Q: The target is a sensory transduction regulator from Terrisporobacter, possibly a single domain of it: MENLQVKKVLLEEALRKKSMENMFTIVEKDNLVLFRSFQDIYANNCLTAIILSESAYTMINIFFGKLTLEDKREEVLKLINDLNISYTANKFVLSQSNELILQVPYISLVDDFNGEIVIDLLRELLIILVKKEYIKFQDILGDSMMMDFKNN

The starting design is a 68-residue minibinder: MLDENSPEGKAMKTFIAAQRNPDVKLQNLTPNEDTSDLTFLGSFEMEGMEISLFKDKDGDYYFKIKVL

Co-folded model of the target and the binder:
């Protein structure tokens, strides 16, 4: 609990230095702190989630699509595997709820936690989607991958 | 870098000020959220993103983020 709140404050401070402090909604539940933001990628409703915990792992997630076309599942899984082979740490995932996720872990003890590195990792994931990989999923799924998140 | 007196510069100043004003709401909208009841104030670039700023009739602010 104490380490989690220290990491929360450090990430908030890093965001404030970039004038991004309210771009994220902060949700605290179940011993986690979630920094959540909605962002447009190729006109899709994408969701960024940075998940802080008491563990050394901070998970940076971008939910960028969904699979609703069952006949495309094998093709999507093939693409995911090919992409994961090509990236060192970044991971594309099709979740149990058929969500398309790009994620990366930031591994740090609280004494070494650097919120600016977390923000830089998130930026790299967004660039990867915008410049390279989102369109490969769109070529398979078309508009069927479009998400609709309720705004909390 | 931005002209402070341009519509974009004014929107950026308003956005930054709203983030730090506890008396006003500033909320991130989903990209496709209907804004027909909101007044568009302008768009500006920040940190590789395009921010579009809106205001409702009660004076609270809303914004959309597009990744560039």
């Amino acid at each position: 609990m104490e380490n989690l709140q220290v990491k929360k404050v450090l990430l908030e401070e890093a965001l404030r230095k970039k004038s991004m402090e309210n771009m994220f909604t902060i949700v605290e539940k179940d011993n986690l702190v979630l920094f959540r933001s909605f962002q447009d990628i190729y006109a899709n409703n994408c969701l960024t989630a940075i998940i802080l915990s008491e563990s050394a792992y901070t998970m940076i997630n971008i939910f960028f699509g969904k699979l609703t076309l069952e006949d495309k599942r094998e093709e999507v899984l093939k693409l995911i595997n090919d992409l994961n082979i090509s990236y060192t740490a970044n991971k594309f995932v099709l979740s149990q709820s058929n969500e398309l996720i790009l994620q990366v872990p930031y591994i740090s003890l609280v004494d070494d936690f650097n919120g600016e590195i977390v923000i830089d990792l998130l930026r790299e994931l967004l660039i990867i989607l915008v410049k390279k990989e989102y369109i490969k999923f769109q070529d398979i799924l078309g508009d069927s991958m479009m998400m609709d998140f309720k705004n909390n | 870098m931005l002209d402070e007196n341009s519509p974009e510069g004014k929107a950026m100043k308003t956005f930054i000020a709203a983030q730090r004003n506890p008396d006003v709401k500033l909320q991130n909208l989903t990209p496709n959220e209907d804004t027909s009841d909101l007044t568009f104030l302008g768009s500006f670039e920040m940190e590789g993103m395009e921010i579009s700023l809106f205001k409702d009739k009660d004076g609270d602010y809303y914004f959309k983020i597009k990744v560039l």

Where do they meet?

A: The binder's I65 and V67 form backbone hydrogen bonds with target D40, while its F15, I51, F63 and I65 gather around target M23. One binder loop lies across target F38 and N45, and another brings E47 to target K18 and R123. All structures and binding outcomes here are predictions, with no measurements behind them.

Q: What does L to I at position 68 of the binder do?

A: Predicted binding is about unchanged, so the starting design stays. This terminal leucine only grazes target V130 and K131, and isoleucine makes no lasting contact, so there is probably little at stake.

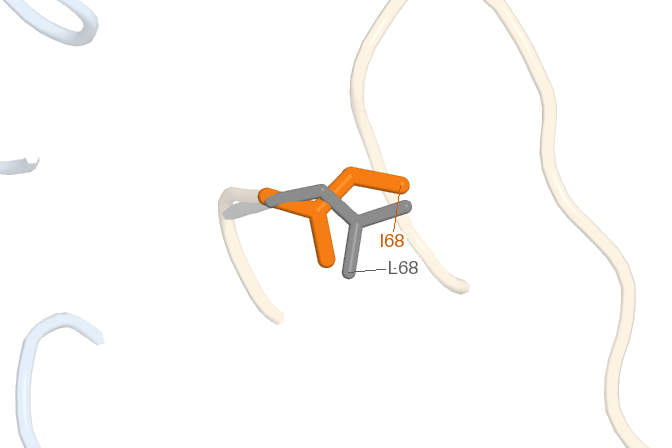
L to I at position 68, with the old side chain gray and the new one orange; target residues, blue in close-ups, are too distant to appear here. Each close-up shows one of several predicted models, with close polar atoms joined by dashes; the discussion ignores those that don't recur across predictions.

Q: And M to F at both positions 46 and 49?

A: Neither a gain nor a loss is predicted, and the pair is dropped. Binder F46 keeps target S19 and adds M23, while F49 rests against target M23 and L126, which methionine only brushed. However, binder F15 and I51 lose target M23, so the rings may just trade one contact for another.

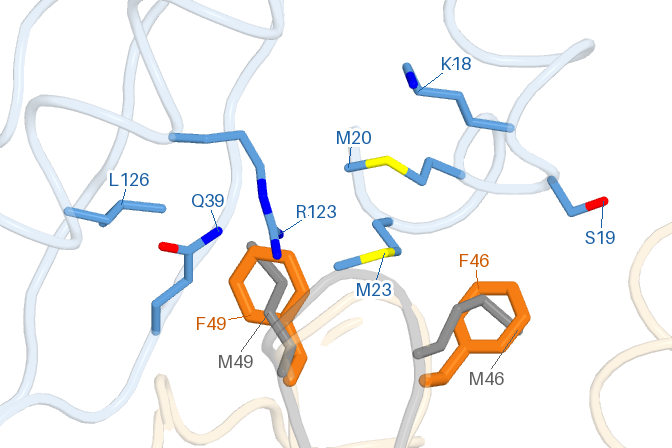
M to F at positions 46 and 49, near target S19, M23 and L126.

Q: What about M to G at position 49?

A: That is a large predicted loss, with no reliable placement on the target. Methionine only skims target M23, Q39 and L126, but glycine removes the side chain altogether and may destabilize the binder's strand.

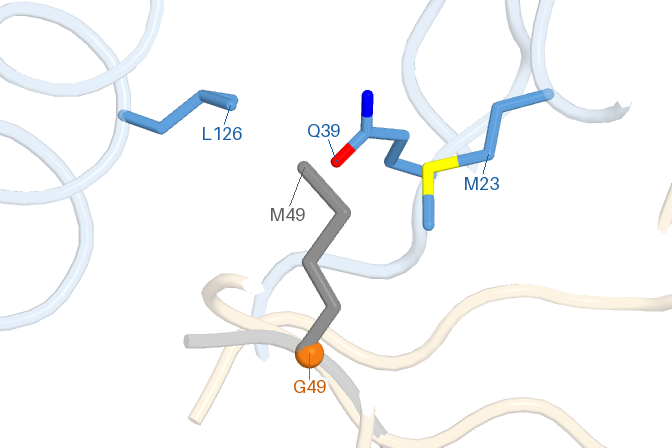
M to G at position 49, beside target M23, Q39 and L126.

Q: How does T to Y at position 30 fare with I to Y at position 65?

A: The predicted loss is large, and the binding arrangement becomes uncertain. Binder T30 originally lies against target F38 and F149, and binder I65 against target M23 and Q39. A bulky ring at 65 might disturb the backbone pairing with target D40, though this design cannot separate the substitutions.

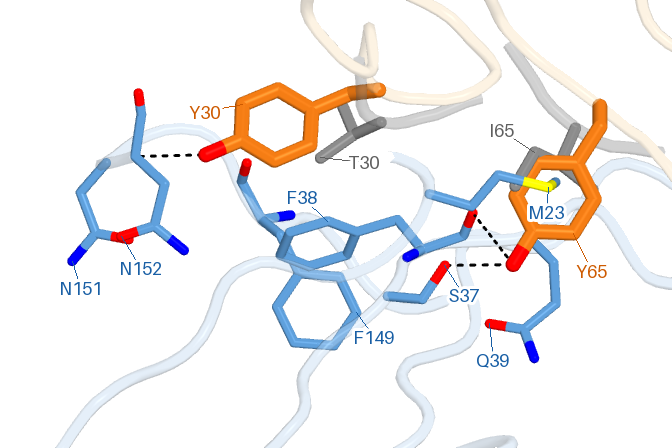
T to Y at position 30 and I to Y at position 65, with target M23, F38, Q39 and F149.

Q: N to Q at position 28, with E to Q at position 47?

A: The prediction is level, so neither is kept. Binder Q28 retains asparagine's hydrogen bond to the target F38 backbone and adds one to target S37. Binder Q47 gives up salt bridges with target K18 and R123 for a hydrogen bond to R123. The effects could be small or could cancel.

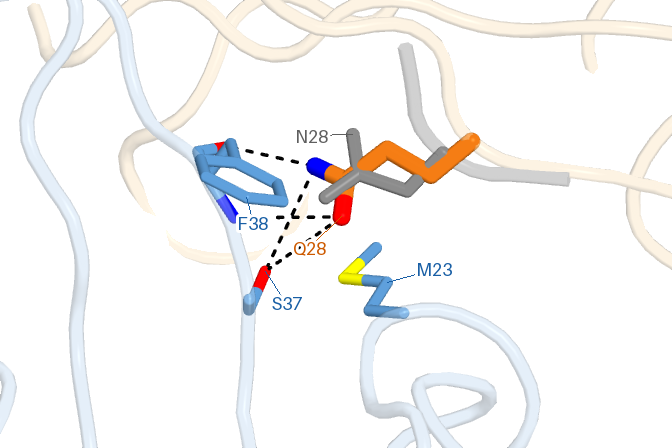
N to Q at position 28, near target M23, S37 and F38.

Q: What happens with P to S at position 31?

A: A loss is predicted. Proline fits against target Q39, D40 and N45, whereas serine keeps only N45. The neighbouring binder N32 also leaves target N45 for D148, suggesting that proline's rigid ring holds the loop in shape.

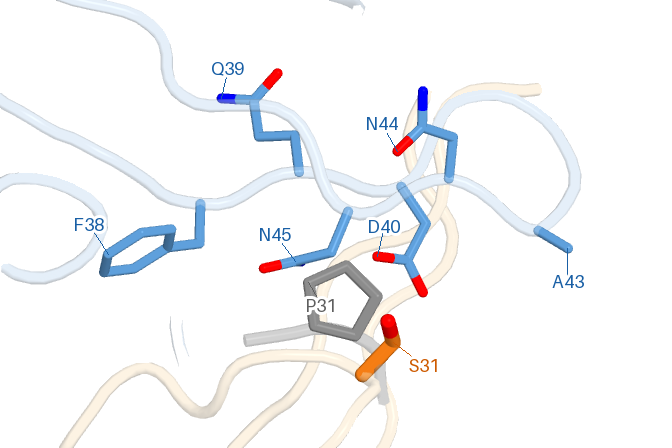
P to S at position 31, with target Q39, D40 and N45.

Q: And M to F at position 49 alone?

A: This brings a predicted gain and becomes the best design so far. Methionine's glancing contacts give way to a ring seated against target M20, M23 and L126, although binder F15 loses M23. Phenylalanine probably fills this hydrophobic patch better, a benefit that F46 apparently offset in the earlier pair.

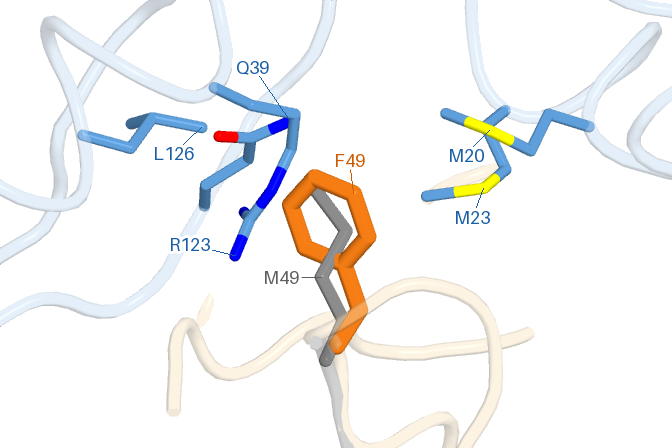
M to F at position 49, among target M20, M23 and L126.

Q: With F49 in place, what about Q to R at position 19 and K to I at position 66?

A: Together they give a large predicted loss and no dependable complex. Binder Q19 had hydrogen bonded to the backbone of target S19, E21 and N22, and binder K66 lay against target D40. Arginine may fit poorly, or the positive charge beside D40 may be missed.

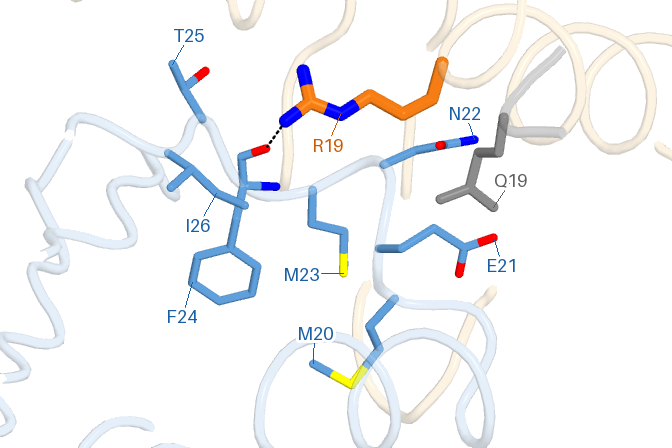
Q to R at position 19, near target E21, N22 and M23.

Q: L to V at position 29?

A: The design suffers a large predicted loss, and its position on the target is unresolved. Leucine hardly reaches target F38, so the contacts do not explain this.

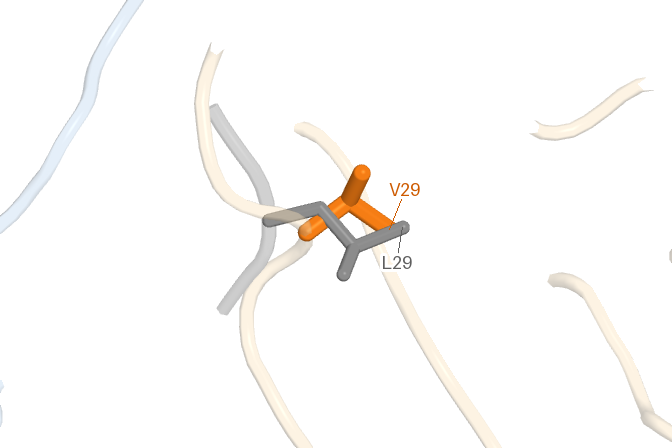
L to V at position 29, with no target residue near enough to show.

Q: What comes of P to R at position 31 with E to D at position 47?

A: A large loss is predicted here too. Binder R31 reaches target M146 and M147 but gives up proline's contacts with Q39 and D40. The shorter binder D47 scarcely meets target K18 and M20 and loses the K18 salt bridge. Either altered loop could be responsible.

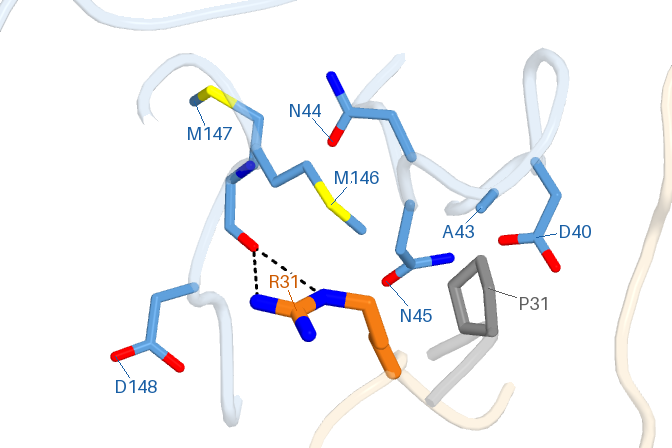
P to R at position 31, beside target D40, N45, M146 and M147.

Q: How about Q to Y at position 19 and T to Y at position 30?

A: Predicted binding holds about steady, and the best design so far stands. Binder Y19 still lies on target E21 and N22 but lacks glutamine's hydrogen bonds; new contacts from binder F15 and L26 to target N22 may compensate. Binder Y30 keeps target F38 and F149, which casts suspicion on Y65 in the earlier tyrosine pair.

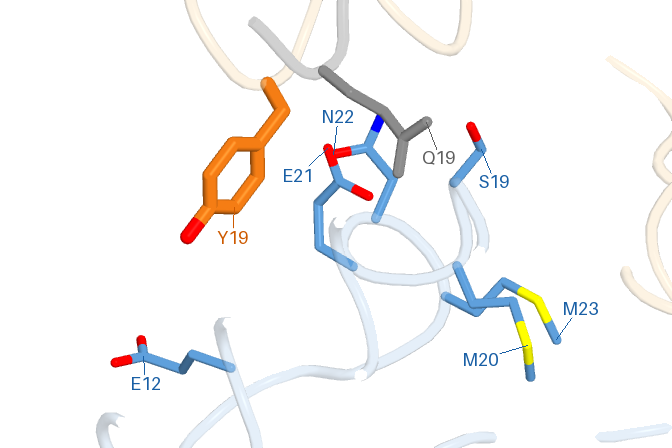
Q to Y at position 19, with target S19, E21 and N22.

Q: What does N to M at position 28 do?

A: It yields a predicted gain and is carried forward with F49. Methionine gives up the hydrogen bond to the target F38 backbone but lies along target M23, S37 and F38, while binder L26 gains a backbone hydrogen bond to target N22. A flexible, nonpolar side chain seems to extend the hydrophobic cluster around target M23.

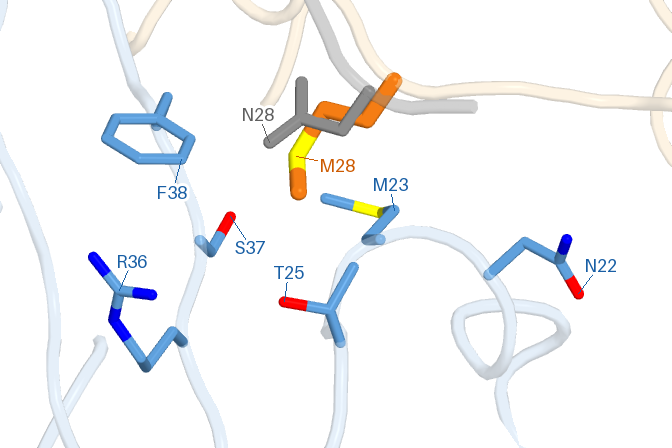
N to M at position 28, near target M23, S37 and F38.

Q: And E to Q at position 47, by itself?

A: The result is a large predicted loss, with no convincing bound arrangement. Glutamate had rested on target K18 and M20 and formed a salt bridge with K18, so its charge may matter. Yet the same substitution was tolerated alongside binder Q28 before F49 arrived, so its cost appears to depend on the surrounding sequence.

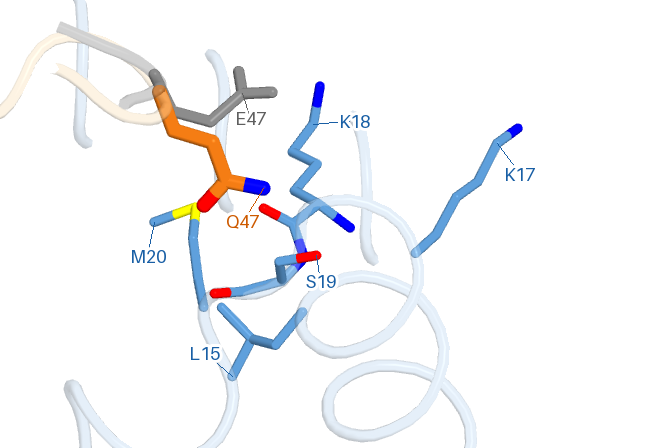
E to Q at position 47, overlaid on the earlier design's pose near target K18 and M20.

Q: L to F at position 29?

A: This makes for a large predicted loss. Like leucine, phenylalanine only brushes target F38, but binder T30 now loses F38, and binder P31 loses target Q39 and D40. Given that valine also fares badly, leucine may help position this loop.

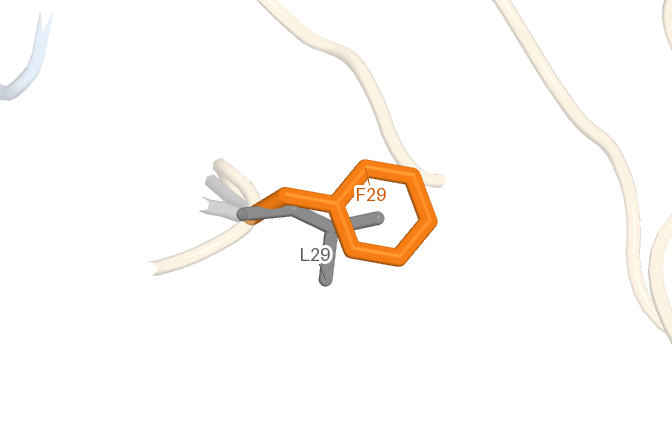
L to F at position 29, with no target residue close enough to draw.

Q: What about G to S at position 48?

A: The predicted loss is large, and no clear binding mode emerges. Glycine's backbone had hydrogen bonded to target R123. The loop may need a backbone geometry that glycine adopts much more easily than serine.

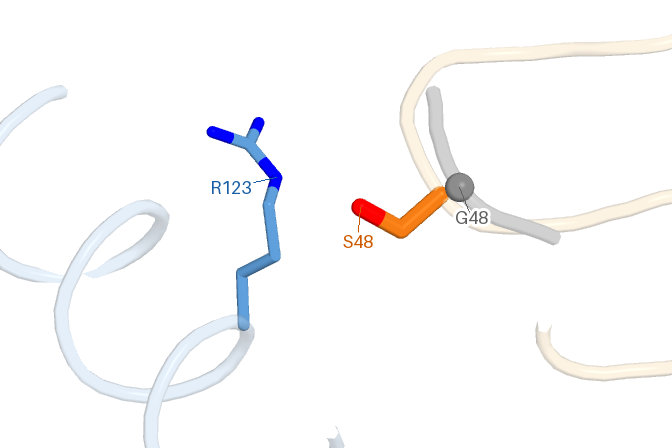
G to S at position 48, beside target R123.

Q: F to D at position 49?

A: Aspartate causes a large predicted loss and leaves the binder without a reliable placement. The ring had covered target M20, M23, Q39 and L126. A short, charged side chain is probably costly to bury on that mostly nonpolar surface.

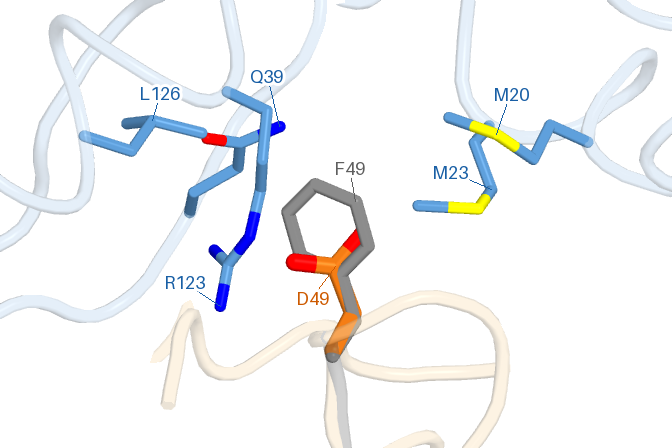
F to D at position 49, overlaid on the earlier design's pose near target M20, M23 and L126.

Q: And V to K at position 67?

A: It shows a large predicted loss, with the complex left uncertain. Valine had nestled among target Q39, I41, L126 and V130 while its backbone paired with target D40. Lysine's length and charge probably suit that hydrophobic niche poorly.

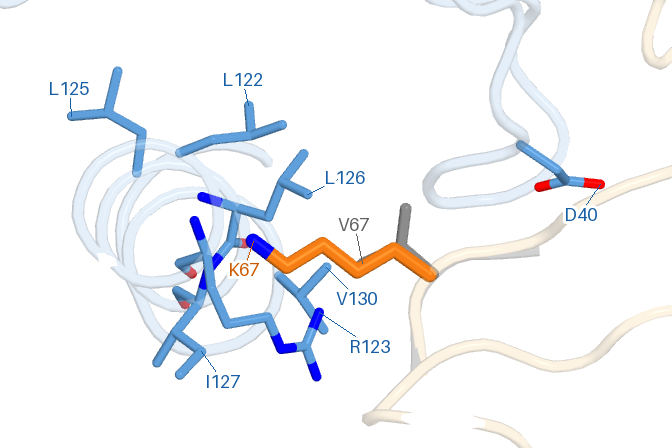
V to K at position 67, overlaid on the earlier design's pose near target D40, L126 and V130.

Q: What happens with M to H at both positions 1 and 46?

A: A gain is predicted, and both are kept. Binder H46 preserves methionine's contact with target S19 and adds hydrogen bonds to the backbone of target K18 and S19. Binder F15 regains target M23, while binder E47 loses its salt bridge to K18. Neither residue at position 1 holds a target contact, so H46 is the likelier contributor, but no design isolates it.

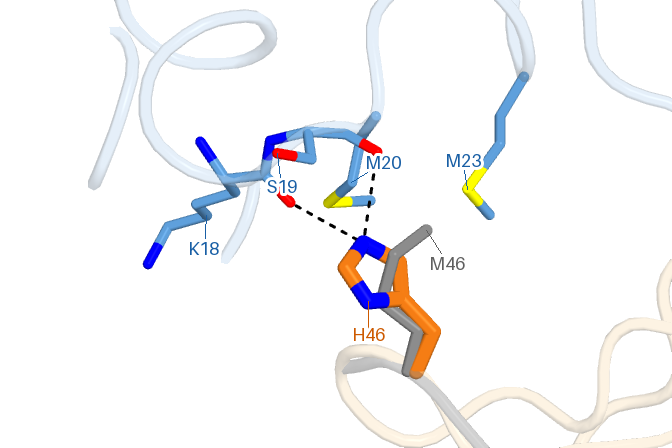
M to H at position 46, near target K18, S19 and M20.

Q: Which design is best overall?

A: The one carrying H1, M28, H46 and F49, a large predicted gain over the start with a confidently modelled interface: HLDENSPEGKAMKTFIAAQRNPDVKLQMLTPNEDTSDLTFLGSFEHEGFEISLFKDKDGDYYFKIKVL

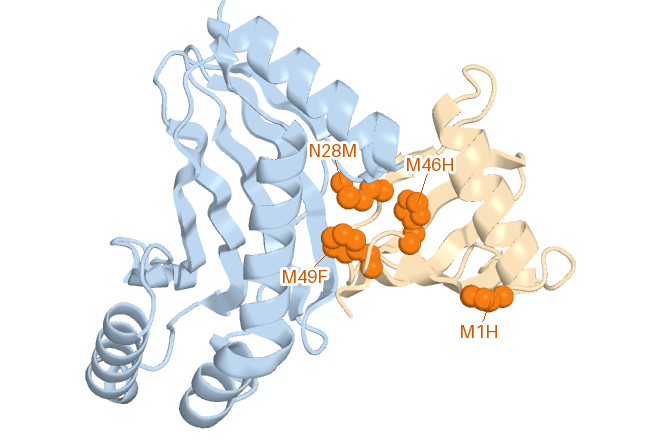
The whole final complex, with the target pale blue, the binder pale orange and side chains that differ from the start as orange spheres.

Q: So what does this target want from a binder?

A: The predictions favor hydrophobic cover around target M23 and L126. On the binder, that means phenylalanine at 49 and methionine at 28, supported by F15, I51 and F63, with compact, branched I65 and V67 pairing their backbones with target D40.

Around that core, they favor hydrogen bonding to the target backbone, as from binder H46 and Q19, although tyrosine at 19 is tolerated alongside Y30. Glutamate is the safest choice at binder position 47, near target K18 and R123. Binder L29, P31 and G48 are best retained, probably for loop shape, even where direct contact is sparse.

They disfavor glycine or aspartate at binder position 49 and lysine at 67. Tyrosine at 65, arginine at 19 or 31, isoleucine at 66 and aspartate at 47 are also suspect, though each appears only in a pair.